# Side-chain replacements in a minibinder against endoribonuclease YbeY

The target was endoribonuclease YbeY from Planctomycetota.

Target sequence: MLMKKNRKIVITNEQSHVEIIPSQIKKALELIPELDNFRLSIVYVDDAEISTFNERYLKHTGPTDVLSFPISSKEGELIVSAETALREATERKIDVQGEILLYTFHGVLHLLGYDDHSDEEYKEMHAIEKKLLEQLGYTWSWDD

Starting binder sequence: MVKFDDDEGITPEIMEELFMRQLDRLIRLLENNPGFDEEEAEARLDHMEHLLDSFIEKFGETGPETVERLRDILAKLRAEVKDFFEARKR

Predicted complex (target, then binder):
Amino acid sequence: MLMKKNRKIVITNEQSHVEIIPSQIKKALELIPELDNFRLSIVYVDDAEISTFNERYLKHTGPTDVLSFPISSKEGELIVSAETALREATERKIDVQGEILLYTFHGVLHLLGYDDHSDEEYKEMHAIEKKLLEQLGYTWSWDD
Amino acid sequence: MVKFDDDEGITPEIMEELFMRQLDRLIRLLENNPGFDEEEAEARLDHMEHLLDSFIEKFGETGPETVERLRDILAKLRAEVKDFFEARKR
């Protein structure tokens, strides 16, 4: 029996630095067909919260943009710092909603098995992220 | 400079923390959002169930007491969600 297309994406906002619009994020994630039949939880937090997780459980210090947790081959969780997104977007003078989506896409690609350990892998991930954001109408200034 | 981080090496402590955070999120949504959708609540419960299934698969031999505790929590949460939405239908 063919299963109906089934997206299991839950989005939680636990910060007030940036407006989070779950329907827009879910719509953006429709551009990634590999998420069909994937269970995904995304939470948007501030720097303090993501730093606490980093320090307590991952033995890293300070905030980061996104943490990805591959639970299984078809399930994952993302923790995204909207406060980091606001800071970086402000410094680059770009749309913070684009930065939020960049971190979200980056985390998703990691859950789907993409990697950025080598220069070639980094370039591949970056090209995918750029294409997705351009399809949504964002112009990136990350290109030199 | 933006630094993208990902996590490798999920421990039992991390998975339990992720489960408990999902519990807290669902409880807050039920308490603070009277229009909260039953379909979304079920999706979150399903996510927690699959997280527990993955915990059992990866760590069930080393943490049987944790498995039983998380099962009890999920069962009670499902019952509370059911009661919550049945009360709304009146």
């Amino acid at each position: 029996m063919l299963m109906k297309k089934n997206r299991k994406i839950v989005i939680t906002n636990e910060q007030s630095h940036v407006e989070i619009i779950p329907s827009q994020i879910k719509k953006a994630l429709e551009l990634i067909p590999e998420l069909d039949n994937f269970r995904l939880s995304i939470v948007y937090v501030d720097d303090a919260e993501i730093s606490t997780f980093n320090e307590r459980y991952l033995k890293h210090t300070g905030p980061t943009d996104v943490l990805s947790f591959p639970i299984s081959s078809k399930e994952g969780e993302l923790i995204v710092s909207a406060e980091t997104a606001l800071r970086e977007a402000t410094e680059r003078k770009i749309d913070v909603q684009g930065e939020i989506l960049l971190y979200t896409f980056h985390g998703v690609l990691h859950l789907l098995g993409y990697d950025d350990h080598s220069d070639e892998e980094y370039k591949e991930m970056h090209a995918i992220e750029k294409k997705l954001l351009e399809q949504l109408g964002y112009t990136w200034s990350w290109d030199d | 400079m933006v630094k993208f981080d990902d996590d490798e090496g999920i421990t039992p402590e991390i998975m339990e923390e992720l489960f408990m955070r999902q519990l807290d999120r669902l409880i807050r949504l039920l308490e603070n959002n009277p229009g909260f959708d039953e379909e979304e609540a079920e999706a979150r419960l399903d996510h927690m169930e699959h997280l527990l299934d993955s915990f059992i698969e990866k760590f069930g031999e080393t943490g049987p007491e944790t498995v039983e505790r998380l099962r009890d929590i999920l069962a009670k949460l499902r019952a509370e969600v059911k009661d919550f939405f049945e009360a709304r239908k009146r």

All structures and effects on binding described here were computed, not measured.

## The two helices and their neighbours

The first step, L18E, replaced a leucine in the binder's first helix that lay against target Phe53, Phe69 and Glu77. Bearing this replacement, the binder was predicted to bind far less strongly. No reliable complex emerged, probably because a carboxylate was poorly suited to a site between aromatic rings and beside another acid.

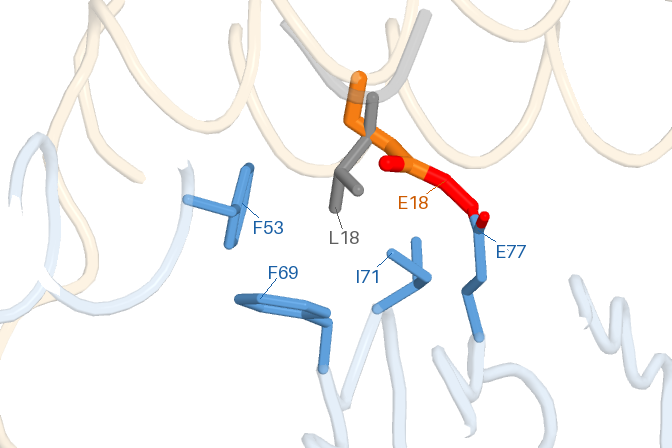
L18E near target Phe53, Phe69, Ile71 and Glu77, with the old side chain gray, the new one orange and target residues blue. Here and below, any dashes link polar atoms that lie close in one sampled model; the text counts only contacts that most of the models share.

In F4S/I14F/E40Y/K58F, binder Phe4 had rested on a patch including target Val66, Leu102 and Tyr103, and Ile14 on target Tyr57 and Phe69. Binder Glu40 had grazed target Ile11, while Lys58 had hydrogen-bonded to the target backbone at Ile71. The combination was likely a severe setback. It gave no dependable pose, and this step alone could not identify the cause.

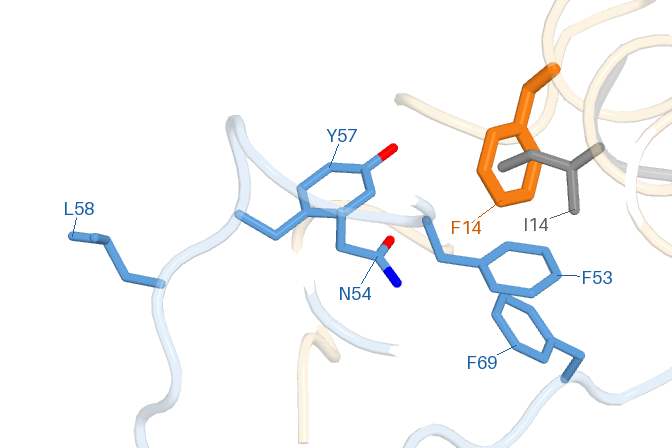
I14F beside target Phe53, Tyr57, Leu58 and Phe69.

V2N/K3Y/E17I/S54I followed. Binder Val2 had contacted target Asp65, Glu88 and Tyr103, and Glu17 had lain on target Phe53 and Tyr57, hydrogen-bonding to the latter; Lys3 and Ser54 were marginal. The predicted verdict was a large loss. Binder Ile17 kept the aromatic contacts and Ile54 reached target Ile71 and Glu75, but Asn2 and Tyr3 found no stable partner, and Asp6 left target His110. The binder's amino terminus may have come loose, although no single replacement could be blamed.

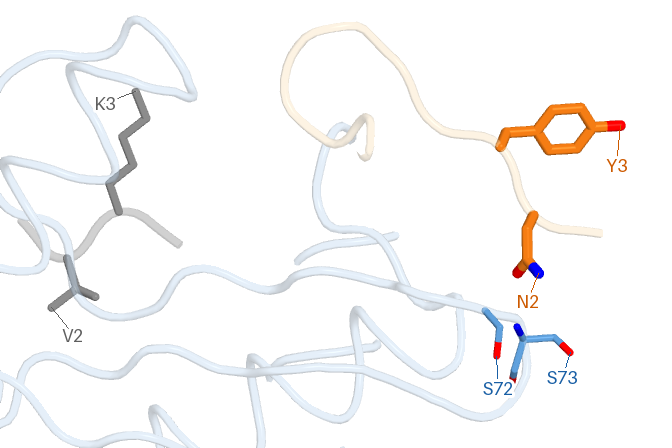
V2N and K3Y with target Ser72 and Ser73, the old binder overlaid on the new pose.

E40Y was then made alone, at the second-helix position that only brushed target Ile11. The computed binding call was a large loss. No convincing complex formed, so this replacement could have sufficed to spoil the second step. The slight original contact did not explain such sensitivity.

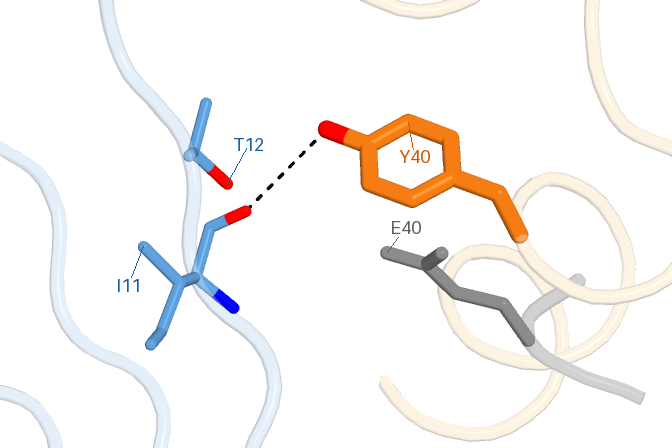
E40Y beside target Ile11 and Thr12.

E17M removed the binder carboxylate that lay on target Phe53 and hydrogen-bonded to Tyr57. With it, the binder was predicted to bind with essentially unchanged strength. Methionine still covered both rings, suggesting that nonpolar contact could stand in for the hydrogen bond. The starting design remained the template, the best design so far.

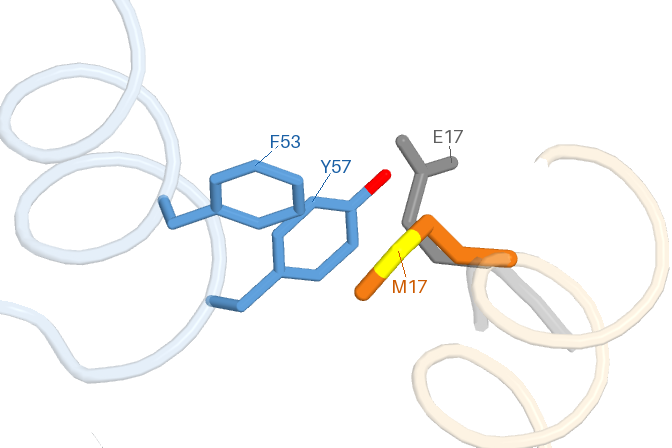
E17M against target Phe53 and Tyr57.

L51A shortened a second-helix residue that touched target Ile71 and made a backbone hydrogen bond to Glu75. The models marked it as a likely improvement, and it entered the template. Alanine kept the hydrogen bond and gave up the Ile71 contact. Binder Asp46 gained a salt bridge to target Arg39, and His47 engaged target Lys8, while binder contacts with target Ser41 receded. The smaller side chain perhaps allowed the helix to settle differently against the target's sheet.

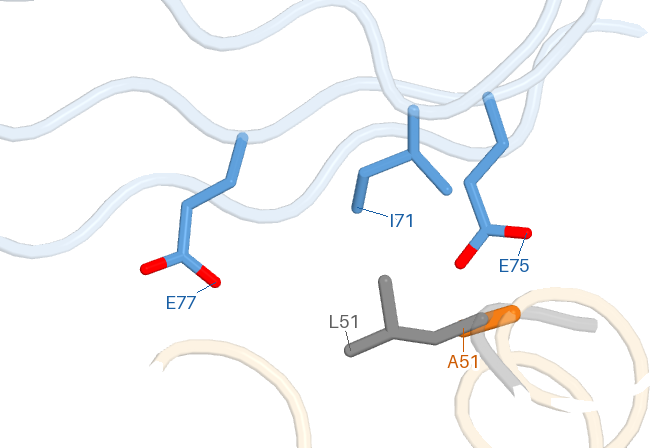
L51A near target Ile71, Glu75 and Glu77.

D6Y/E17D/R25S/A51Y altered that new alanine, the binder's Glu17 on the aromatic rings, and Asp6, now barely reaching target His110. It also removed binder Arg25, which lay on target Thr12 and Val43 and formed salt bridges with Glu14 and Glu77. The predicted verdict was a heavy loss. Binder Tyr6 reached target His60, Leu67 and Ser68, and Asp17 held Tyr57. However, Ser25 retained only target Thr12, and Tyr51 exchanged the Glu75 bond for contact with Ile71. Lost charge pairing and restored bulk at position 51 were both plausible causes.

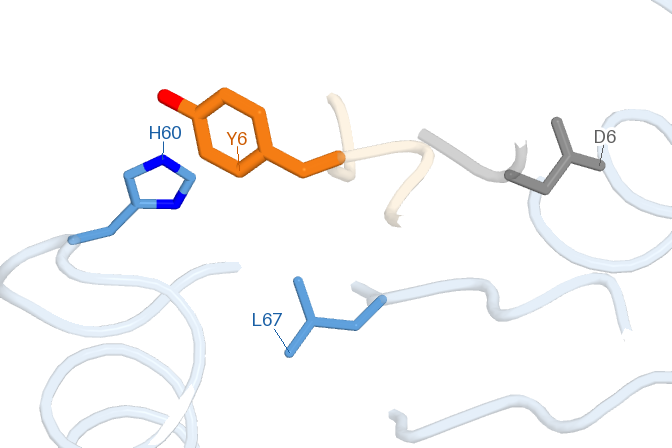
D6Y with target His60 and Leu67, the old binder overlaid on the new pose.

## The amino terminus and the aromatic patch

In M1N/I10M/I14M/A43T, binder Met1 had touched target Leu102; Ile10, target Phe69, Pro70 and Ile71; and Ile14, target Tyr57 and Phe69. Binder Ala43 had scarcely reached target Lys8 and Val10. The predicted binding call was a gain, and all four replacements joined the template. Binder Asn1 hydrogen-bonded to target His106, and Thr43 settled on Lys8 and Val10. Binder Met10 kept target Phe69 and Pro70, Met14 kept Tyr57, and the unchanged Met15 picked up Ile71. The benefit might have come from either the new polar contact or the rearranged packing.

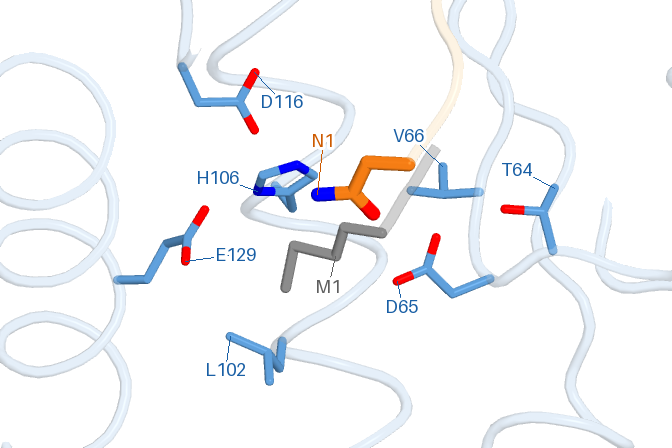
M1N among target Asp65, Val66, Leu102 and His106.

K3S/E17D/R21G/R28N removed or shortened charged side chains. Binder Lys3 had paired with target Asp115 and touched His110, Glu17 now also paired with target Arg56, and Arg21 had bridged to target Glu49 while resting on Phe53; Arg28 had no lasting partner. The variant was predicted to bind about as strongly as the template. Binder Asp17 kept target Arg56 and Tyr57, while the other new residues contributed little contact. Binder Arg21 had also lain near the like charge of target Arg56, so relief of repulsion may have offset the lost bridge.

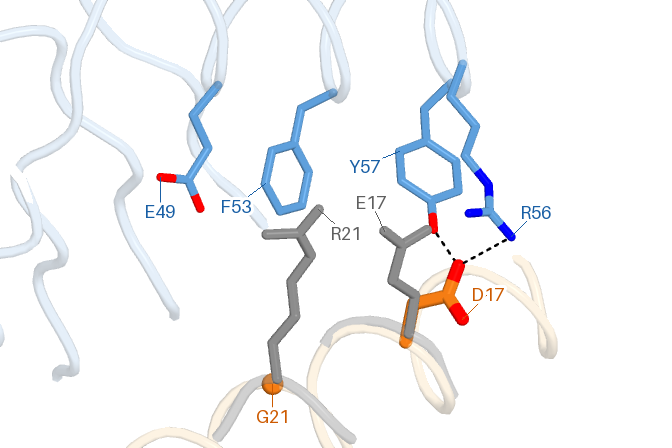
E17D and R21G near target Glu49, Phe53, Arg56 and Tyr57.

N1Q/F4M/M10K/R44Y changed the binder's Asn1 at target His106 and Met10 on target Phe69 and Pro70. In this template, binder Phe4 lay on target Tyr57, Leu58 and Phe69 and paired its backbone with Ser68. Binder Arg44 touched target Val10 and hydrogen-bonded to Thr12 and the Ile11 backbone. The set was likely a major setback. No credible pose remained; placing a charge on a nonpolar patch or removing the arginine's hydrogen bonds could each have contributed.

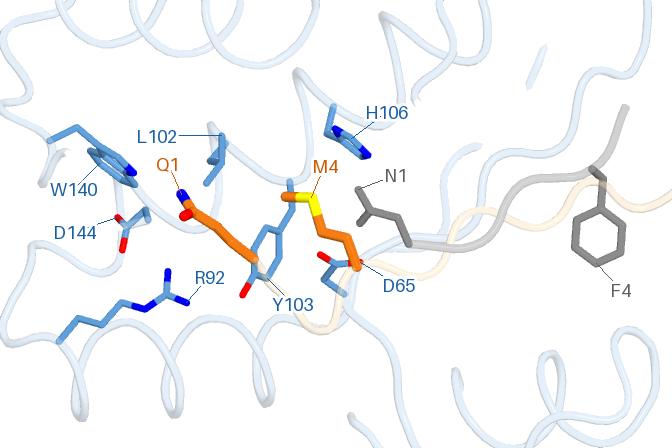
F4M and N1Q near target Asp65, Leu102, Tyr103 and His106, the variant overlaid on the earlier pose.

E17D alone shortened the binder side chain spanning target Phe53, Arg56 and Tyr57. The computed verdict was neutral. Aspartate kept only Tyr57, including the hydrogen bond, so the salt bridge appeared dispensable. This also made E17D an unlikely sole cause of the seventh step's loss.

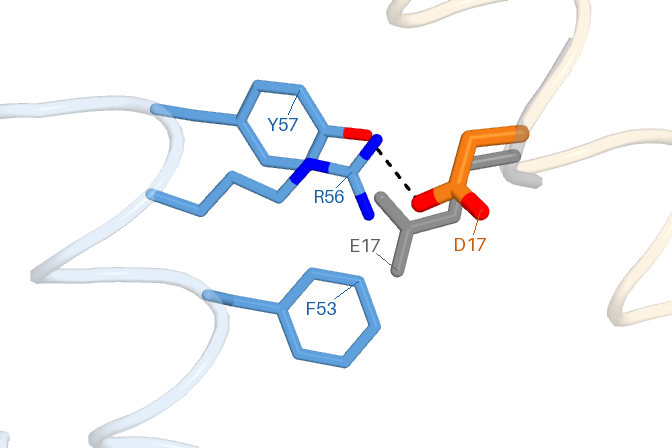
E17D beside target Phe53, Arg56 and Tyr57.

## The short strand and the helical margins

V2N replaced a binder valine that now touched target Leu58 and Leu67 and paired its backbone with Val66 and Ser68. The predicted binding call was no appreciable change. Asparagine merely skimmed target Thr64 and Asp65, implying that the strand pairing here added little in this template.

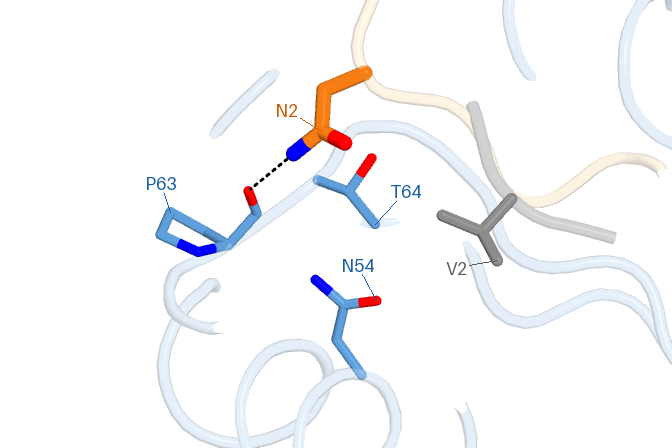
V2N near target Asn54, Pro63 and Thr64, the old binder overlaid on the new pose.

V2L/L18N/R21V/S54W changed the same valine, together with binder Leu18 on target Phe53 and Phe69, Arg21 at target Glu49 and Phe53, and Ser54 at the fringe of target Ile71 and Ser72. With these replacements, the binder was expected to bind much less strongly. The models settled on no trustworthy pose. Since positions 2 and 21 had tolerated other changes, a polar residue at 18 was a natural suspect, as in the first step, although the bulky tryptophan could not be excluded.

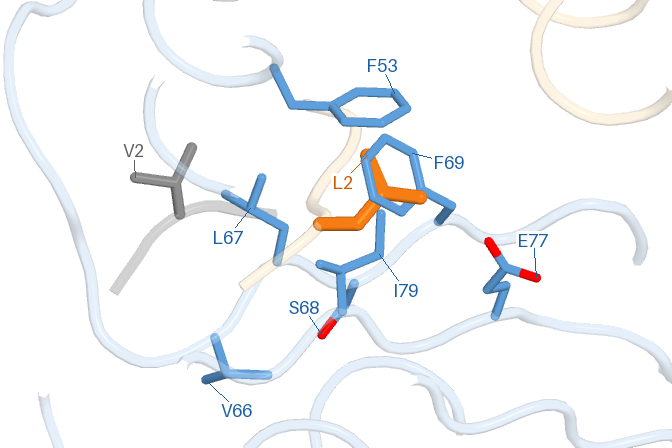
V2L with target Val66, Leu67, Ser68 and Phe69, the variant overlaid on the earlier pose.

S54E lengthened the binder serine that grazed target Ile71 and Ser72. It was likely a wash in predicted binding. Glutamate made fuller contact with both residues, but binder Met15 lost target Ile71, so one contact may simply have been traded for another.

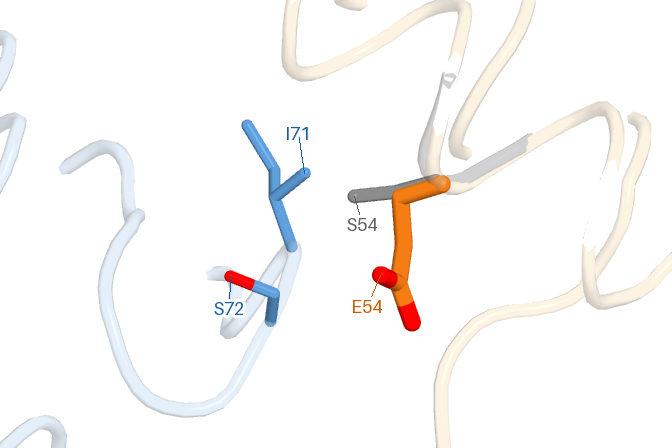
S54E beside target Ile71 and Ser72.

V2N/K3S/F4V/E17D recast the binder strand, where Val2 and Phe4 paired with the target backbone and flanked target Leu58, and Lys3 bridged to target Asp115. It also shortened Glu17 at target Arg56 and Tyr57. The modelled verdict was neutral. Binder Asn2 and Ser3 made only glancing contacts, Val4 rested on target Leu67, and Asp17 kept Tyr57. The helices presumably sustained the complex.

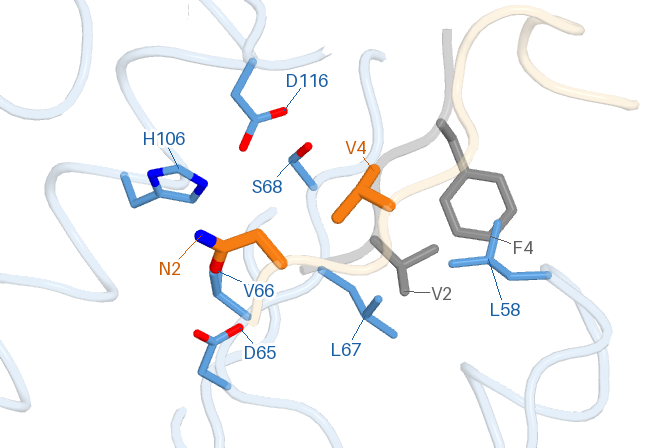
F4V and V2N near target Leu58, Val66, Leu67 and Ser68, the old binder overlaid on the new pose.

F4V alone removed the binder ring lying on target Tyr57, Leu58 and Phe69. The computed binding call was again little change. Valine hardly reached target Ser68, suggesting that the ring, despite its snug appearance, was not essential.

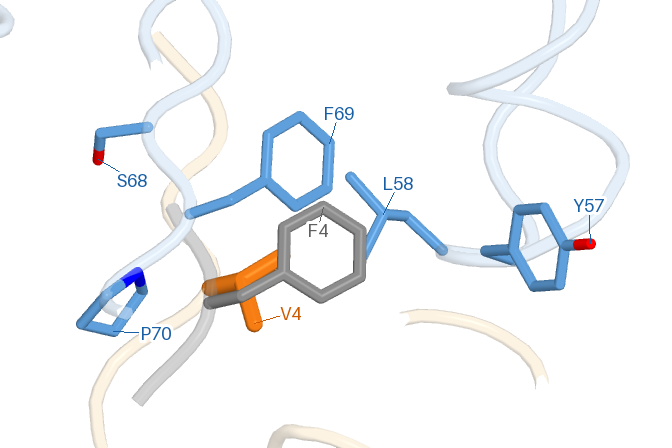
F4V near target Tyr57, Leu58, Ser68 and Phe69.

K3S removed the binder lysine that lay on target His110 and paired with Asp115. The resulting binder was predicted to bind with much the same strength. Serine touched and hydrogen-bonded to His110, possibly compensating for the salt bridge.

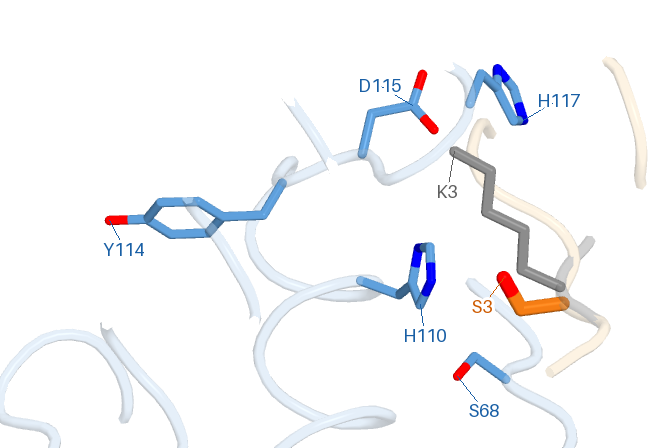
K3S near target His110, Tyr114 and Asp115.

R21Q/Q22M/R25H/E40R changed binder Arg21 at target Glu49 and Phe53, Gln22 hydrogen-bonded to target Glu77, Arg25 bridging target Glu14 and Glu77, and Glu40 at the edge of target Val10 and Ile11. The models indicated a severe setback. No reliable complex was found. Removing both partners of Glu77 was a plausible cause, but position 40 had already proved sensitive on its own.

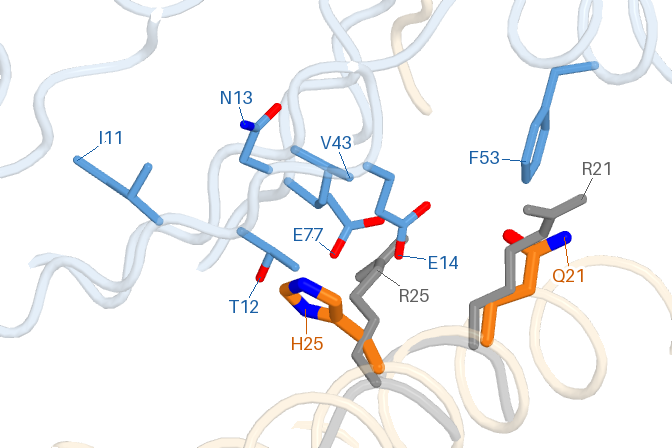
R25H and R21Q near target Thr12, Glu14, Phe53 and Glu77, the variant overlaid on the earlier pose.

## Requirements of the binding surface

The best design was the template from the eighth step, carrying M1N/I10M/I14M/A43T/L51A. Its interface was modelled with confidence, and it was predicted to bind far better than the starting design.

Final binder sequence: NVKFDDDEGMTPEMMEELFMRQLDRLIRLLENNPGFDEEEAETRLDHMEHALDSFIEKFGETGPETVERLRDILAKLRAEVKDFFEARKR

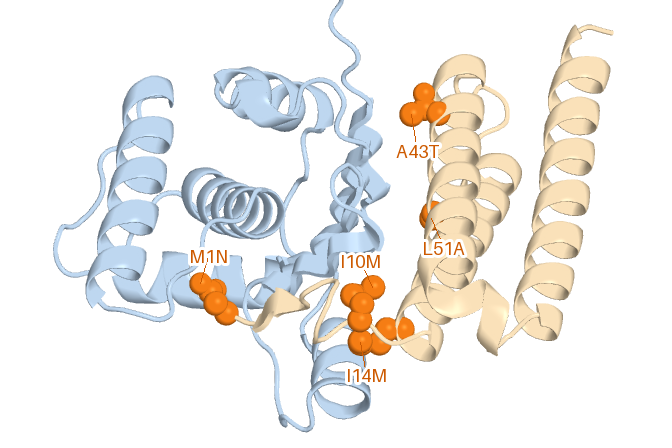
The final complex, with the target pale blue, the binder pale orange and side chains differing from the start as orange spheres.

The predictions favored nonpolar cover for target Phe53, Tyr57, Phe69 and Pro70, supplied by binder Leu18 and the methionines at 10 and 14, although the methionines were never tested separately. Against the target's sheet, they favored a small residue at binder position 51, with Thr43, Asp46 and His47 meeting target Lys8, Val10 and Arg39. Binder Gln22, Arg25 and Arg44 provided hydrogen-bond donors and positive charge for target Thr12, Glu14 and Glu77; every variant replacing them fared poorly, but always alongside other changes.

Binder positions 2, 3, 4, 17 and 54 accepted the single replacements tried without predicted benefit. The clearest changes to avoid were an acid at binder position 18 and tyrosine in place of Glu40. More tentatively, the predictions disfavored a polar amide at 18, a charge at 10 and bulk at 51.